# Shaping a nanobody against an Hsp90 ATPase activator homologue

The target is an Activator of Hsp90 ATPase homologue 1/2-like C-terminal domain-containing protein from Bacteroidota, possibly a single domain of it.

Target: MKRSIRYEKTYPHPPEKLWKLIADSKILSEWLMPNDLLPVVGHKFTFKTKPGPGFDGIVYCVVLEVVVNEKLVYSWTGGPIKNSMVSWTLTALNGETHLLFEHTGFEGLAPVAISFLLGRGWKKNIYKLFDQRLKLIR

Starting nanobody: QVQLAESGGGLVQPGGSLRLSCSASGGTDSIVIMGWYRQAPGKQRELVASIATLDGKTTNYADSVKGRFTISRDNVEKRVYLEMNNLKPEDTAVYYCNADLAIDDYWGQGTQVTVSS

Folding the sequences together gives this model.
């Protein structure tokens, strides 16, 4: 049993604004979770949230790829999710930015079940909340 | 808990090629990155190349080896290769396999690569 999460949306903002939303630790903590992300390949960081059954409340991450204003990839390990990958791809077009978001590697019953909860959170931010947040950046 | 075994080092002339192999055993299902580091005498250990285990495609290379070295992961997973082409004397070092589990990492014992005319 396997699942992947994939969302796409184009925003009427330059890629530098979207980059701040996903790669600035303080801004990221406002909409996702408290974290110590630095967009540097090999940087280890965590997201911290409320613990639950089988989950200590800590998501362990390693930055895998960085192209400033274009690409951010990091691994995501937490609870029953032993190895997964989050990918943010930004493509500039005529003053707008196309976002491709992917979260891949959910395998097995518990990780796939968790992926539906995570997918709803990602979807709400990408399709609804980012619009307002982008107006406030800068 | 993860054991790493490197092979493929040796002595080679400048311009030559070598292929390093690293196999991982033990608790390997949580490995997120496998890679190669190297350490020359009197220098600090540096990244050479790494590959994400989930997709076998997301790679990172040191600038000094781009275009000459290729990291890959075979279909049987838990084994990675470093193809080293057009070797130079400055590539001389002990090469270490690394397995990164995000929480912990593990190191091999190292294999010597010597590039000498």
């Amino acid at each position: 049993m396997k699942r992947s999460i994939r969302y796409e949306k184009t925003y009427p903002h330059p890629p530098e604004k979207l980059w701040k939303l996903i790669a600035d630790s303080k801004i990221l903590s406002e909409w996702l979770m408290p974290n110590d992300l630095l967009p540097v390949v090999g940087h280890k960081f965590t997201f911290k949230t409320k613990p639950g059954p089988g989950f200590d409340g800590i998501v362990y991450c390693v930055v895998l790829e960085v192209v400033v204003n274009e690409k951010l990839v990091y691994s995501w390990t937490g609870g029953p999710i032993k190895n997964s990958m989050v990918s943010w791809t930004l493509t500039a077009l005529n003053g707008e930015t196309h976002l491709l978001f992917e979260h891949t590697g959910f395998e097995g019953l518990a990780p796939v079940a968790i992926s539906f909860l995570l997918g709803r959170g990602w979807k709400k931010n990408i399709y609804k909340l980012f619009d307002q947040r982008l107006k406030l950046i800068r | 808990q993860v054991q790493l075994a490197e092979s493929g080092g040796g002595l080679v002339q400048p311009g030559g090629s070598l292929r390093l192999s690293c196999s991982a055993s033990g608790g390997t299902d949580s490995i997120v990155i496998m890679g190669w580091y190297r350490q020359a005498p009197g220098k600090q250990r540096e990244l050479v190349a790494s590959i994400a285990t989930l997709d076998g495609k997301t790679t990172n290379y040191a600038d000094s080896v781009k275009g000459r070295f290729t990291i890959s992961r075979d279909n049987v997973e838990k084994r990675v290769y470093l193809e080293m082409n057009n070797l130079k004397p400055e590539d001389t070092a002990v090469y270490y396999c690394n397995a990164d589990l995000a929480i912990d990492d593990y190191w091999g014992q190292g294999t010597q690569v010597t590039v000498s005319s």

Residues are numbered sequentially along each chain, without antibody numbering. All structures and binding outcomes here are computed, and none has been checked by experiment.

The site is a strand surface bordered by loops. The binder's CDR1 and CDR2 meet the target's V62, L64, S75 and the stretch from N83 to M85, while CDR3 reaches the target's K44 and Y60. Every change is in the binder, and each variant is compared with the parent sequence, the best design up to that point.

## The edge at K44 and Y60

What does D105→E do in CDR3?

Result: Predicted affinity rises, and E105 joins the parent sequence. Both acids only graze the target's K44. Glutamate's longer reach may suit the lysine's positive charge, but the contacts show no clear cause.

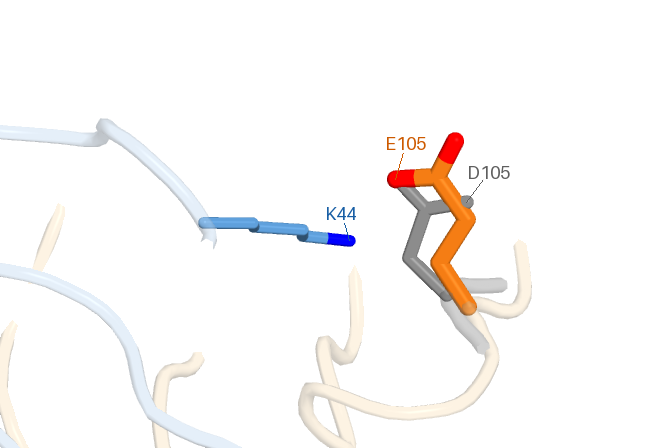
D105→E beside the target's K44, with the old side chain gray, the new one orange and target residues blue. Here and below, any dashes link polar atoms that lie close in one sampled model; the text goes by what most predictions agree on, which may be fewer bonds.

How does D55→L/D100→N/I103→L fare?

Result: The variant is predicted to bind far worse, and its position on the target becomes uncertain. In the parent, D55 touches the target's M85, D100 forms a salt bridge with K44, and I103 rests against Y60. Asparagine cannot form that bridge, but no single change can be blamed.

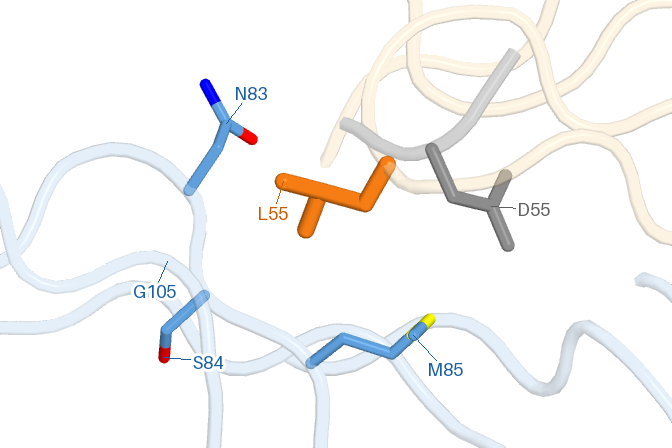
D55→L with the target's N83, S84, M85 and G105.

What happens with A102→W in CDR3?

Result: Predicted affinity falls steeply, leaving no reliable binding arrangement. The small alanine lies against the target's Y60, where there is probably too little room for tryptophan's double ring.

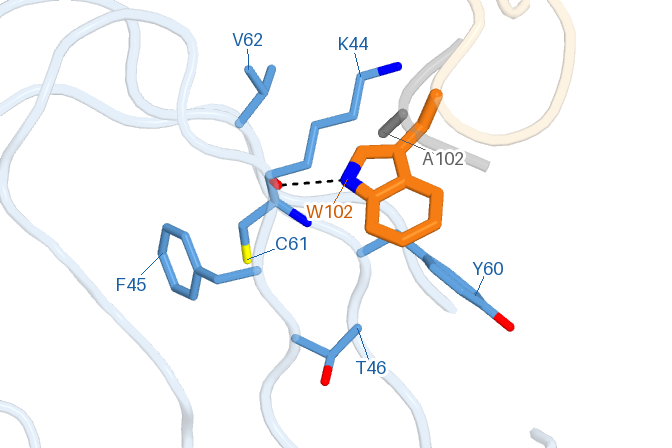
A102→W among target residues including K44, Y60 and V62.

## The sheet around V62 and L64

What does T58→I do in CDR2?

Result: The change is predicted to be helpful and is carried forward. Threonine touches the target's L64, while isoleucine also reaches V73 and M85. Trading a hydroxyl for hydrocarbon plausibly suits this nonpolar patch. The binder's L54 also gains contact with the target's N83.

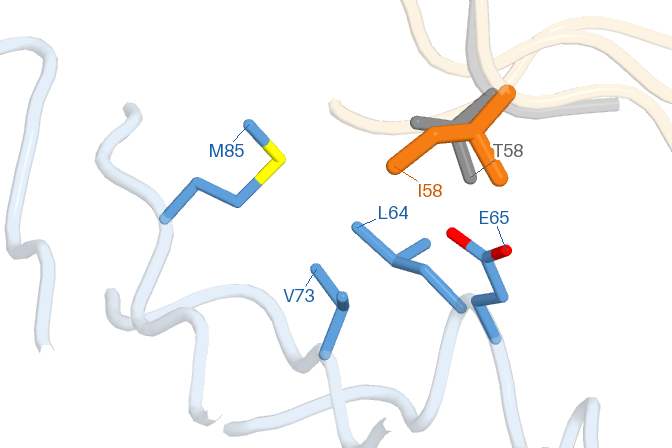
T58→I with the target's L64, E65, V73 and M85.

What follows from D100→I in CDR3?

Result: This variant is predicted to bind much worse. Isoleucine gives up the salt bridge to the target's K44 and lies against G42, K44 and V62. The binder's E105 takes over the bridge, but I33 loses the target's V62, and both I31 and T53 lose their hydrogen bonds to the target's N83. The new side chain may shift the whole binder in this setting.

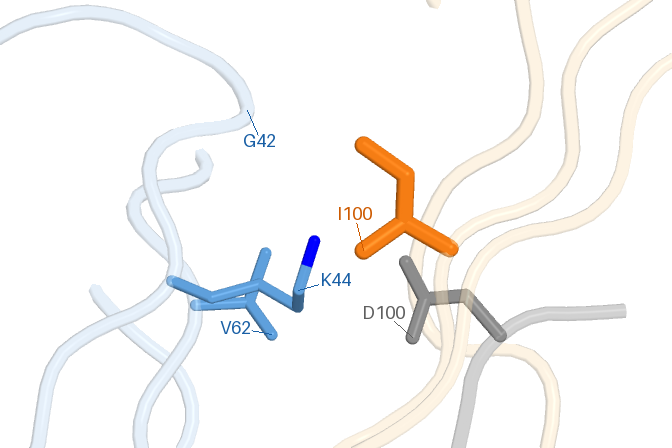
D100→I with the target's G42, K44 and V62.

How does V32→F/I58→L/I103→Y compare?

Result: Predicted affinity drops sharply, and the binder cannot be placed with confidence. The parent's V32 sits against the target's S75 and N83, I58 on the L64 patch, and I103 against Y60. Either new ring might crowd the interface, though the three effects cannot be separated.

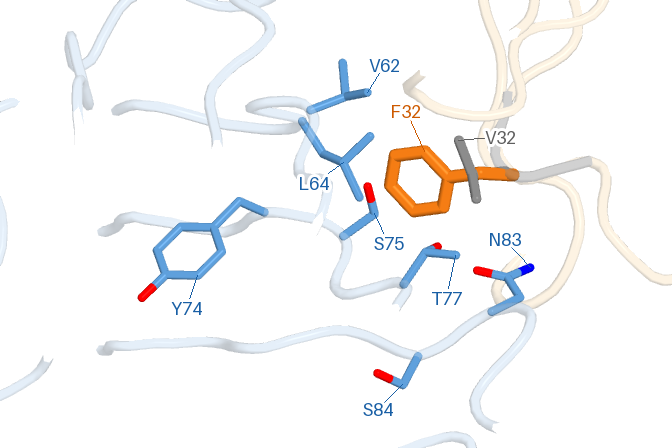
V32→F, laid onto the parent's pose, with target residues including S75, T77 and N83.

What about T53→S/L54→I/I58→Y, all in CDR2?

Result: Together they are predicted to be very harmful. Serine loses threonine's hydrogen bond to the target's N83, and I54 no longer reaches G105. Y58 keeps the nonpolar patch and adds the target's E65, but the binder's V32 and D55 lose N83 and M85, respectively. A looser hold around N83 is one possible cause.

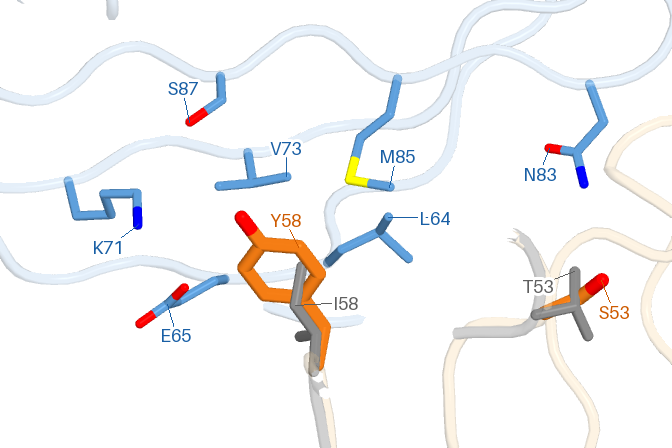
I58→Y and T53→S with target residues including L64, E65, N83 and M85.

Where does D29→E/I58→L/I103→A lead?

Result: The variant is predicted to bind worse. E29 makes firmer contact with the target's K82, and A103 still touches Y60. L58 keeps the target's L64 but exchanges V73 and M85 for E65, and the binder's D55 also leaves M85. Leucine's branching may fit the patch less well, although this variant does not isolate it.

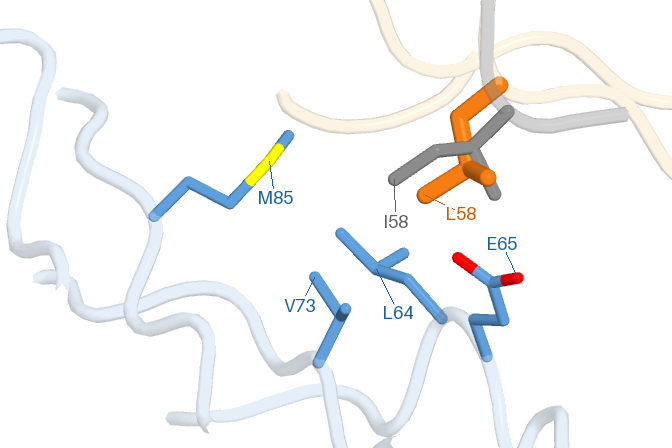
I58→L with the target's L64, E65, V73 and M85.

## The rim at Y60, K82 and G105

What does I103→P do in CDR3?

Result: The change is predicted to be harmless, with no clear gain, so I103 stays. Proline keeps contact with the target's Y60 and adds a backbone hydrogen bond to K44, while the binder's A102 loses Y60. These effects may cancel.

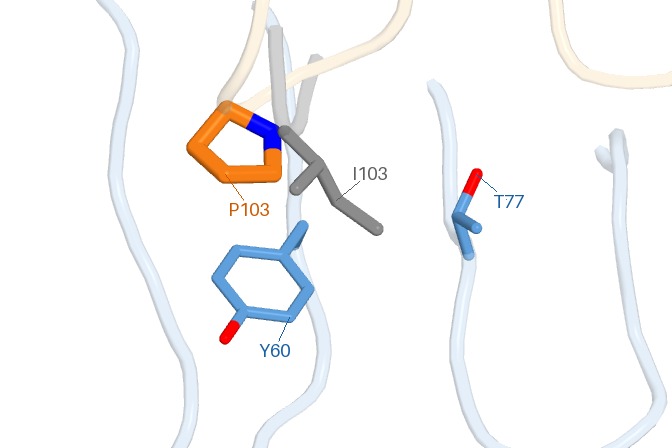
I103→P with the target's Y60 and T77.

How does L54→N fare in CDR2?

Result: Predicted affinity falls a long way. Leucine spans the target's N83, S84, M85 and G105, whereas asparagine retains only M85. A small polar amide probably cannot replace leucine's broad nonpolar surface.

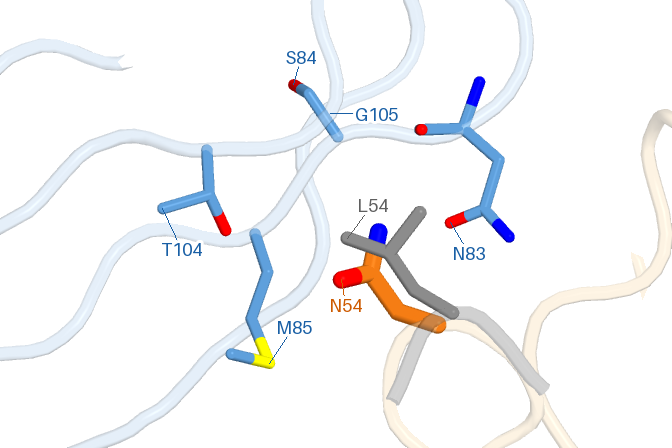
L54→N with the target's N83, S84, M85, T104 and G105.

What does S30→Y do in CDR1?

Result: Predicted affinity is about level, and the parent keeps S30. Serine just brushes the target's K82, while tyrosine lies against both K82 and T77. The binder's D29 also gains a salt bridge to K82. Extra contacts at this edge apparently add little.

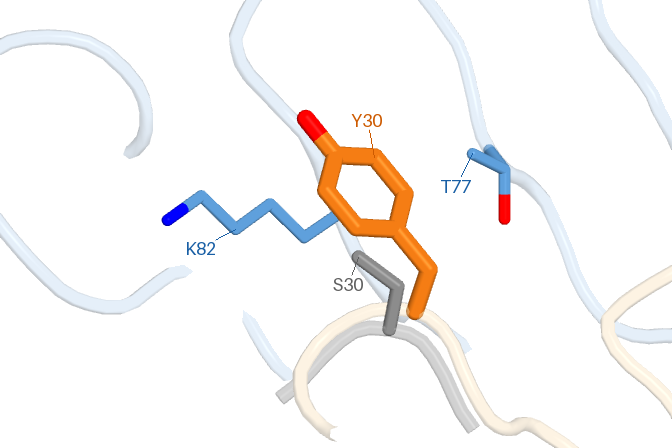
S30→Y with the target's T77 and K82.

## Across V62, K44 and N83

What comes of I33→V/D100→I/L101→V?

Result: The combination is predicted to bind better and becomes the parent sequence. The shorter V33 withdraws from the target's V62 and only skims L64, while I100 trades the K44 salt bridge for contact with V62. Position 101 has no lasting target contact with either residue. The binder's A102 gains the target's T77, and I103 settles against K44 with a backbone hydrogen bond, though D55 loses M85.

D100→I alone is predicted to be very harmful, so its neighbours matter. Trimming residue 33 may make room for I100 over V62, but a contribution from V101 cannot be excluded.

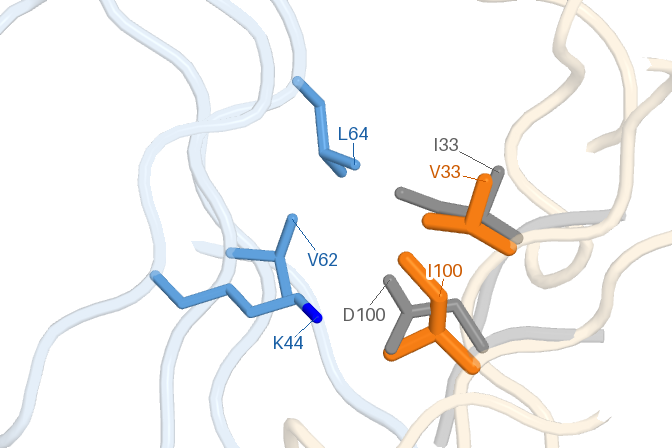
I33→V and D100→I with the target's K44, V62 and L64.

What happens with L54→R?

Result: The change is predicted to be harmful. Arginine keeps the target's M85 and G105, hydrogen-bonds to the N83 backbone and forms a salt bridge with E107. It loses leucine's close fit against N83 and S84. As with asparagine, polar chemistry seems a poor substitute here, even with new bonds.

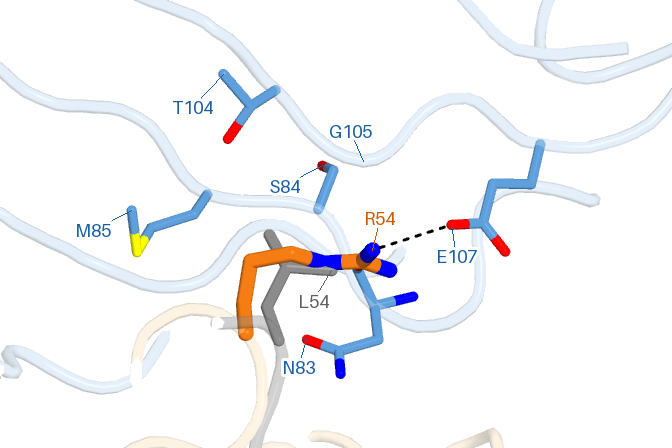
L54→R with target residues including N83, M85, G105 and E107.

What does I31→H do in CDR1?

Result: The variant is predicted to bind far worse. The backbone hydrogen bond from residue 31 to the target's N83 gives way to a glancing contact, and the binder's I103 loses its bond to the target's K44. Isoleucine may help hold the binding loops in shape.

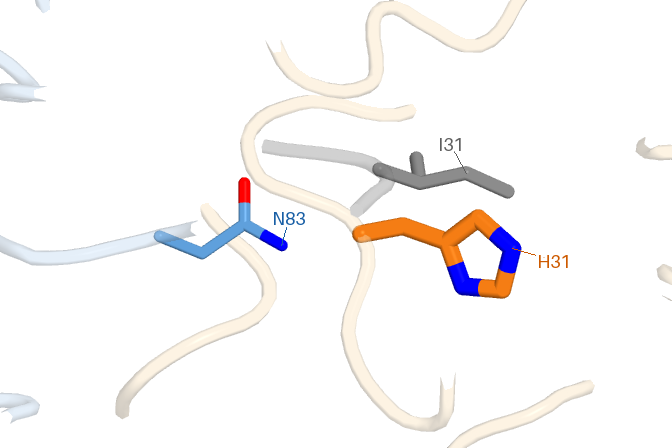
I31→H beside the target's N83.

What if I100→D restores the starting residue?

Result: Predicted affinity falls. Aspartate regains the salt bridge to the target's K44 but gives up V62, and the binder's I103 and E105 lose contacts with K44. With V33 and V101 present, isoleucine is therefore the favored residue, perhaps because it covers V62 and lets the rest of CDR3 engage the lysine.

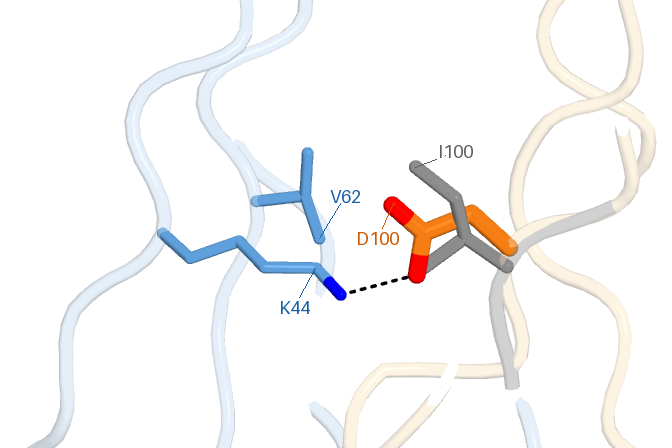
I100→D with the target's K44 and V62.

How does S30→T compare?

Result: Predicted binding is essentially unchanged, and S30 remains. Threonine's extra methyl group comes with firmer contact to the target's K82. As with tyrosine, the position appears tolerant but offers little.

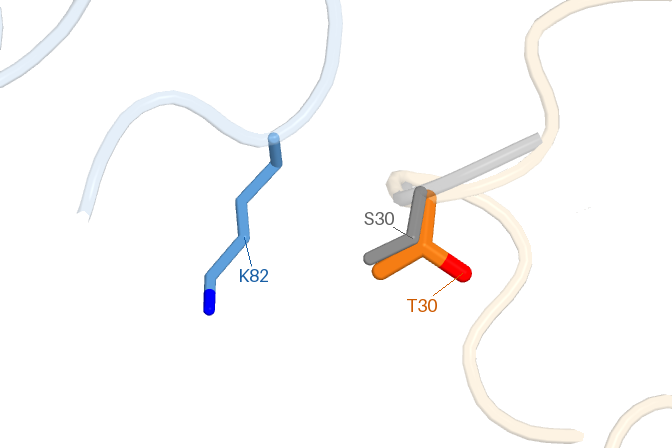
S30→T beside the target's K82.

What follows from I31→T?

Result: The change is predicted to be strongly harmful. Threonine retains the backbone hydrogen bond to the target's N83, so that bond alone does not explain isoleucine's value. The binder's L54 loses contact with N83, and I103 again loses its bond to the target's K44. Both replacements at 31 suggest an indirect role for its nonpolar side chain in supporting the loops.

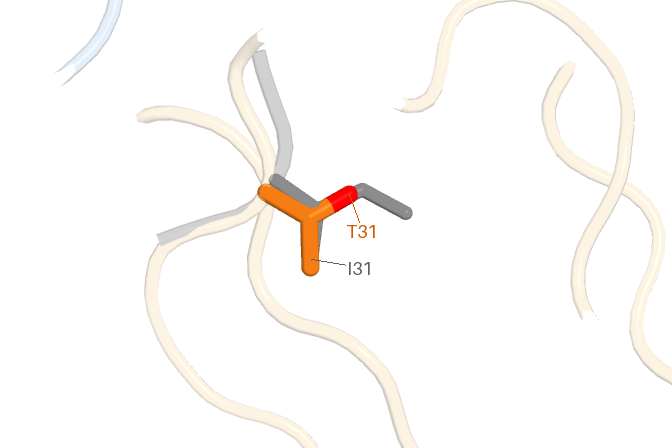
I31→T, with no target residue near enough to be drawn.

## The whole interface

The best design carries I33→V/T58→I/D100→I/L101→V/D105→E. It is predicted to bind far better than the starting nanobody, with a confidently modelled interface.

Final nanobody: QVQLAESGGGLVQPGGSLRLSCSASGGTDSIVVMGWYRQAPGKQRELVASIATLDGKITNYADSVKGRFTISRDNVEKRVYLEMNNLKPEDTAVYYCNAIVAIDEYWGQGTQVTVSS

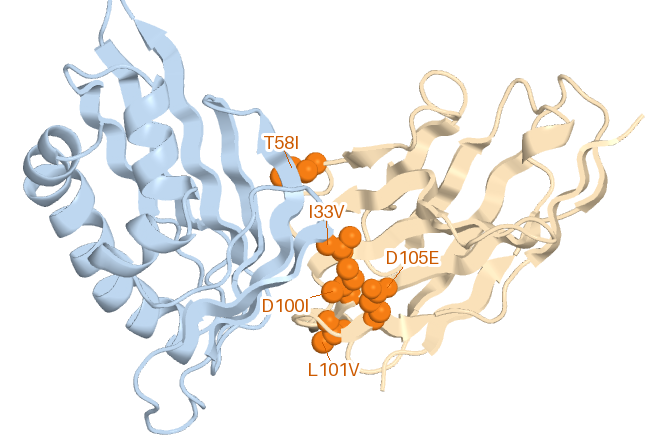
The final complex, with the target pale blue, the binder pale orange and side chains that differ from the start as orange spheres.

The predictions favor aliphatic side chains across the target's sheet: binder I58 on L64, V73 and M85, binder L54 from N83 to G105, and binder I100 on V62, the last only when accompanied by the changes to V33 and V101.

Polar contacts flank that surface. The target's N83 bonds to the binder's T53 and the backbone of I31, with V32 alongside. The target's K44 forms a salt bridge with the binder's E105 and a bond to the backbone of I103. Against the target's Y60, the predictions favor a small residue at 102 and accept isoleucine or proline at 103.

They argue against tryptophan at 102, polar replacements at 31 or 54, and introducing I100 on its own. Extra contacts from position 30 to the target's K82 bring no clear predicted benefit.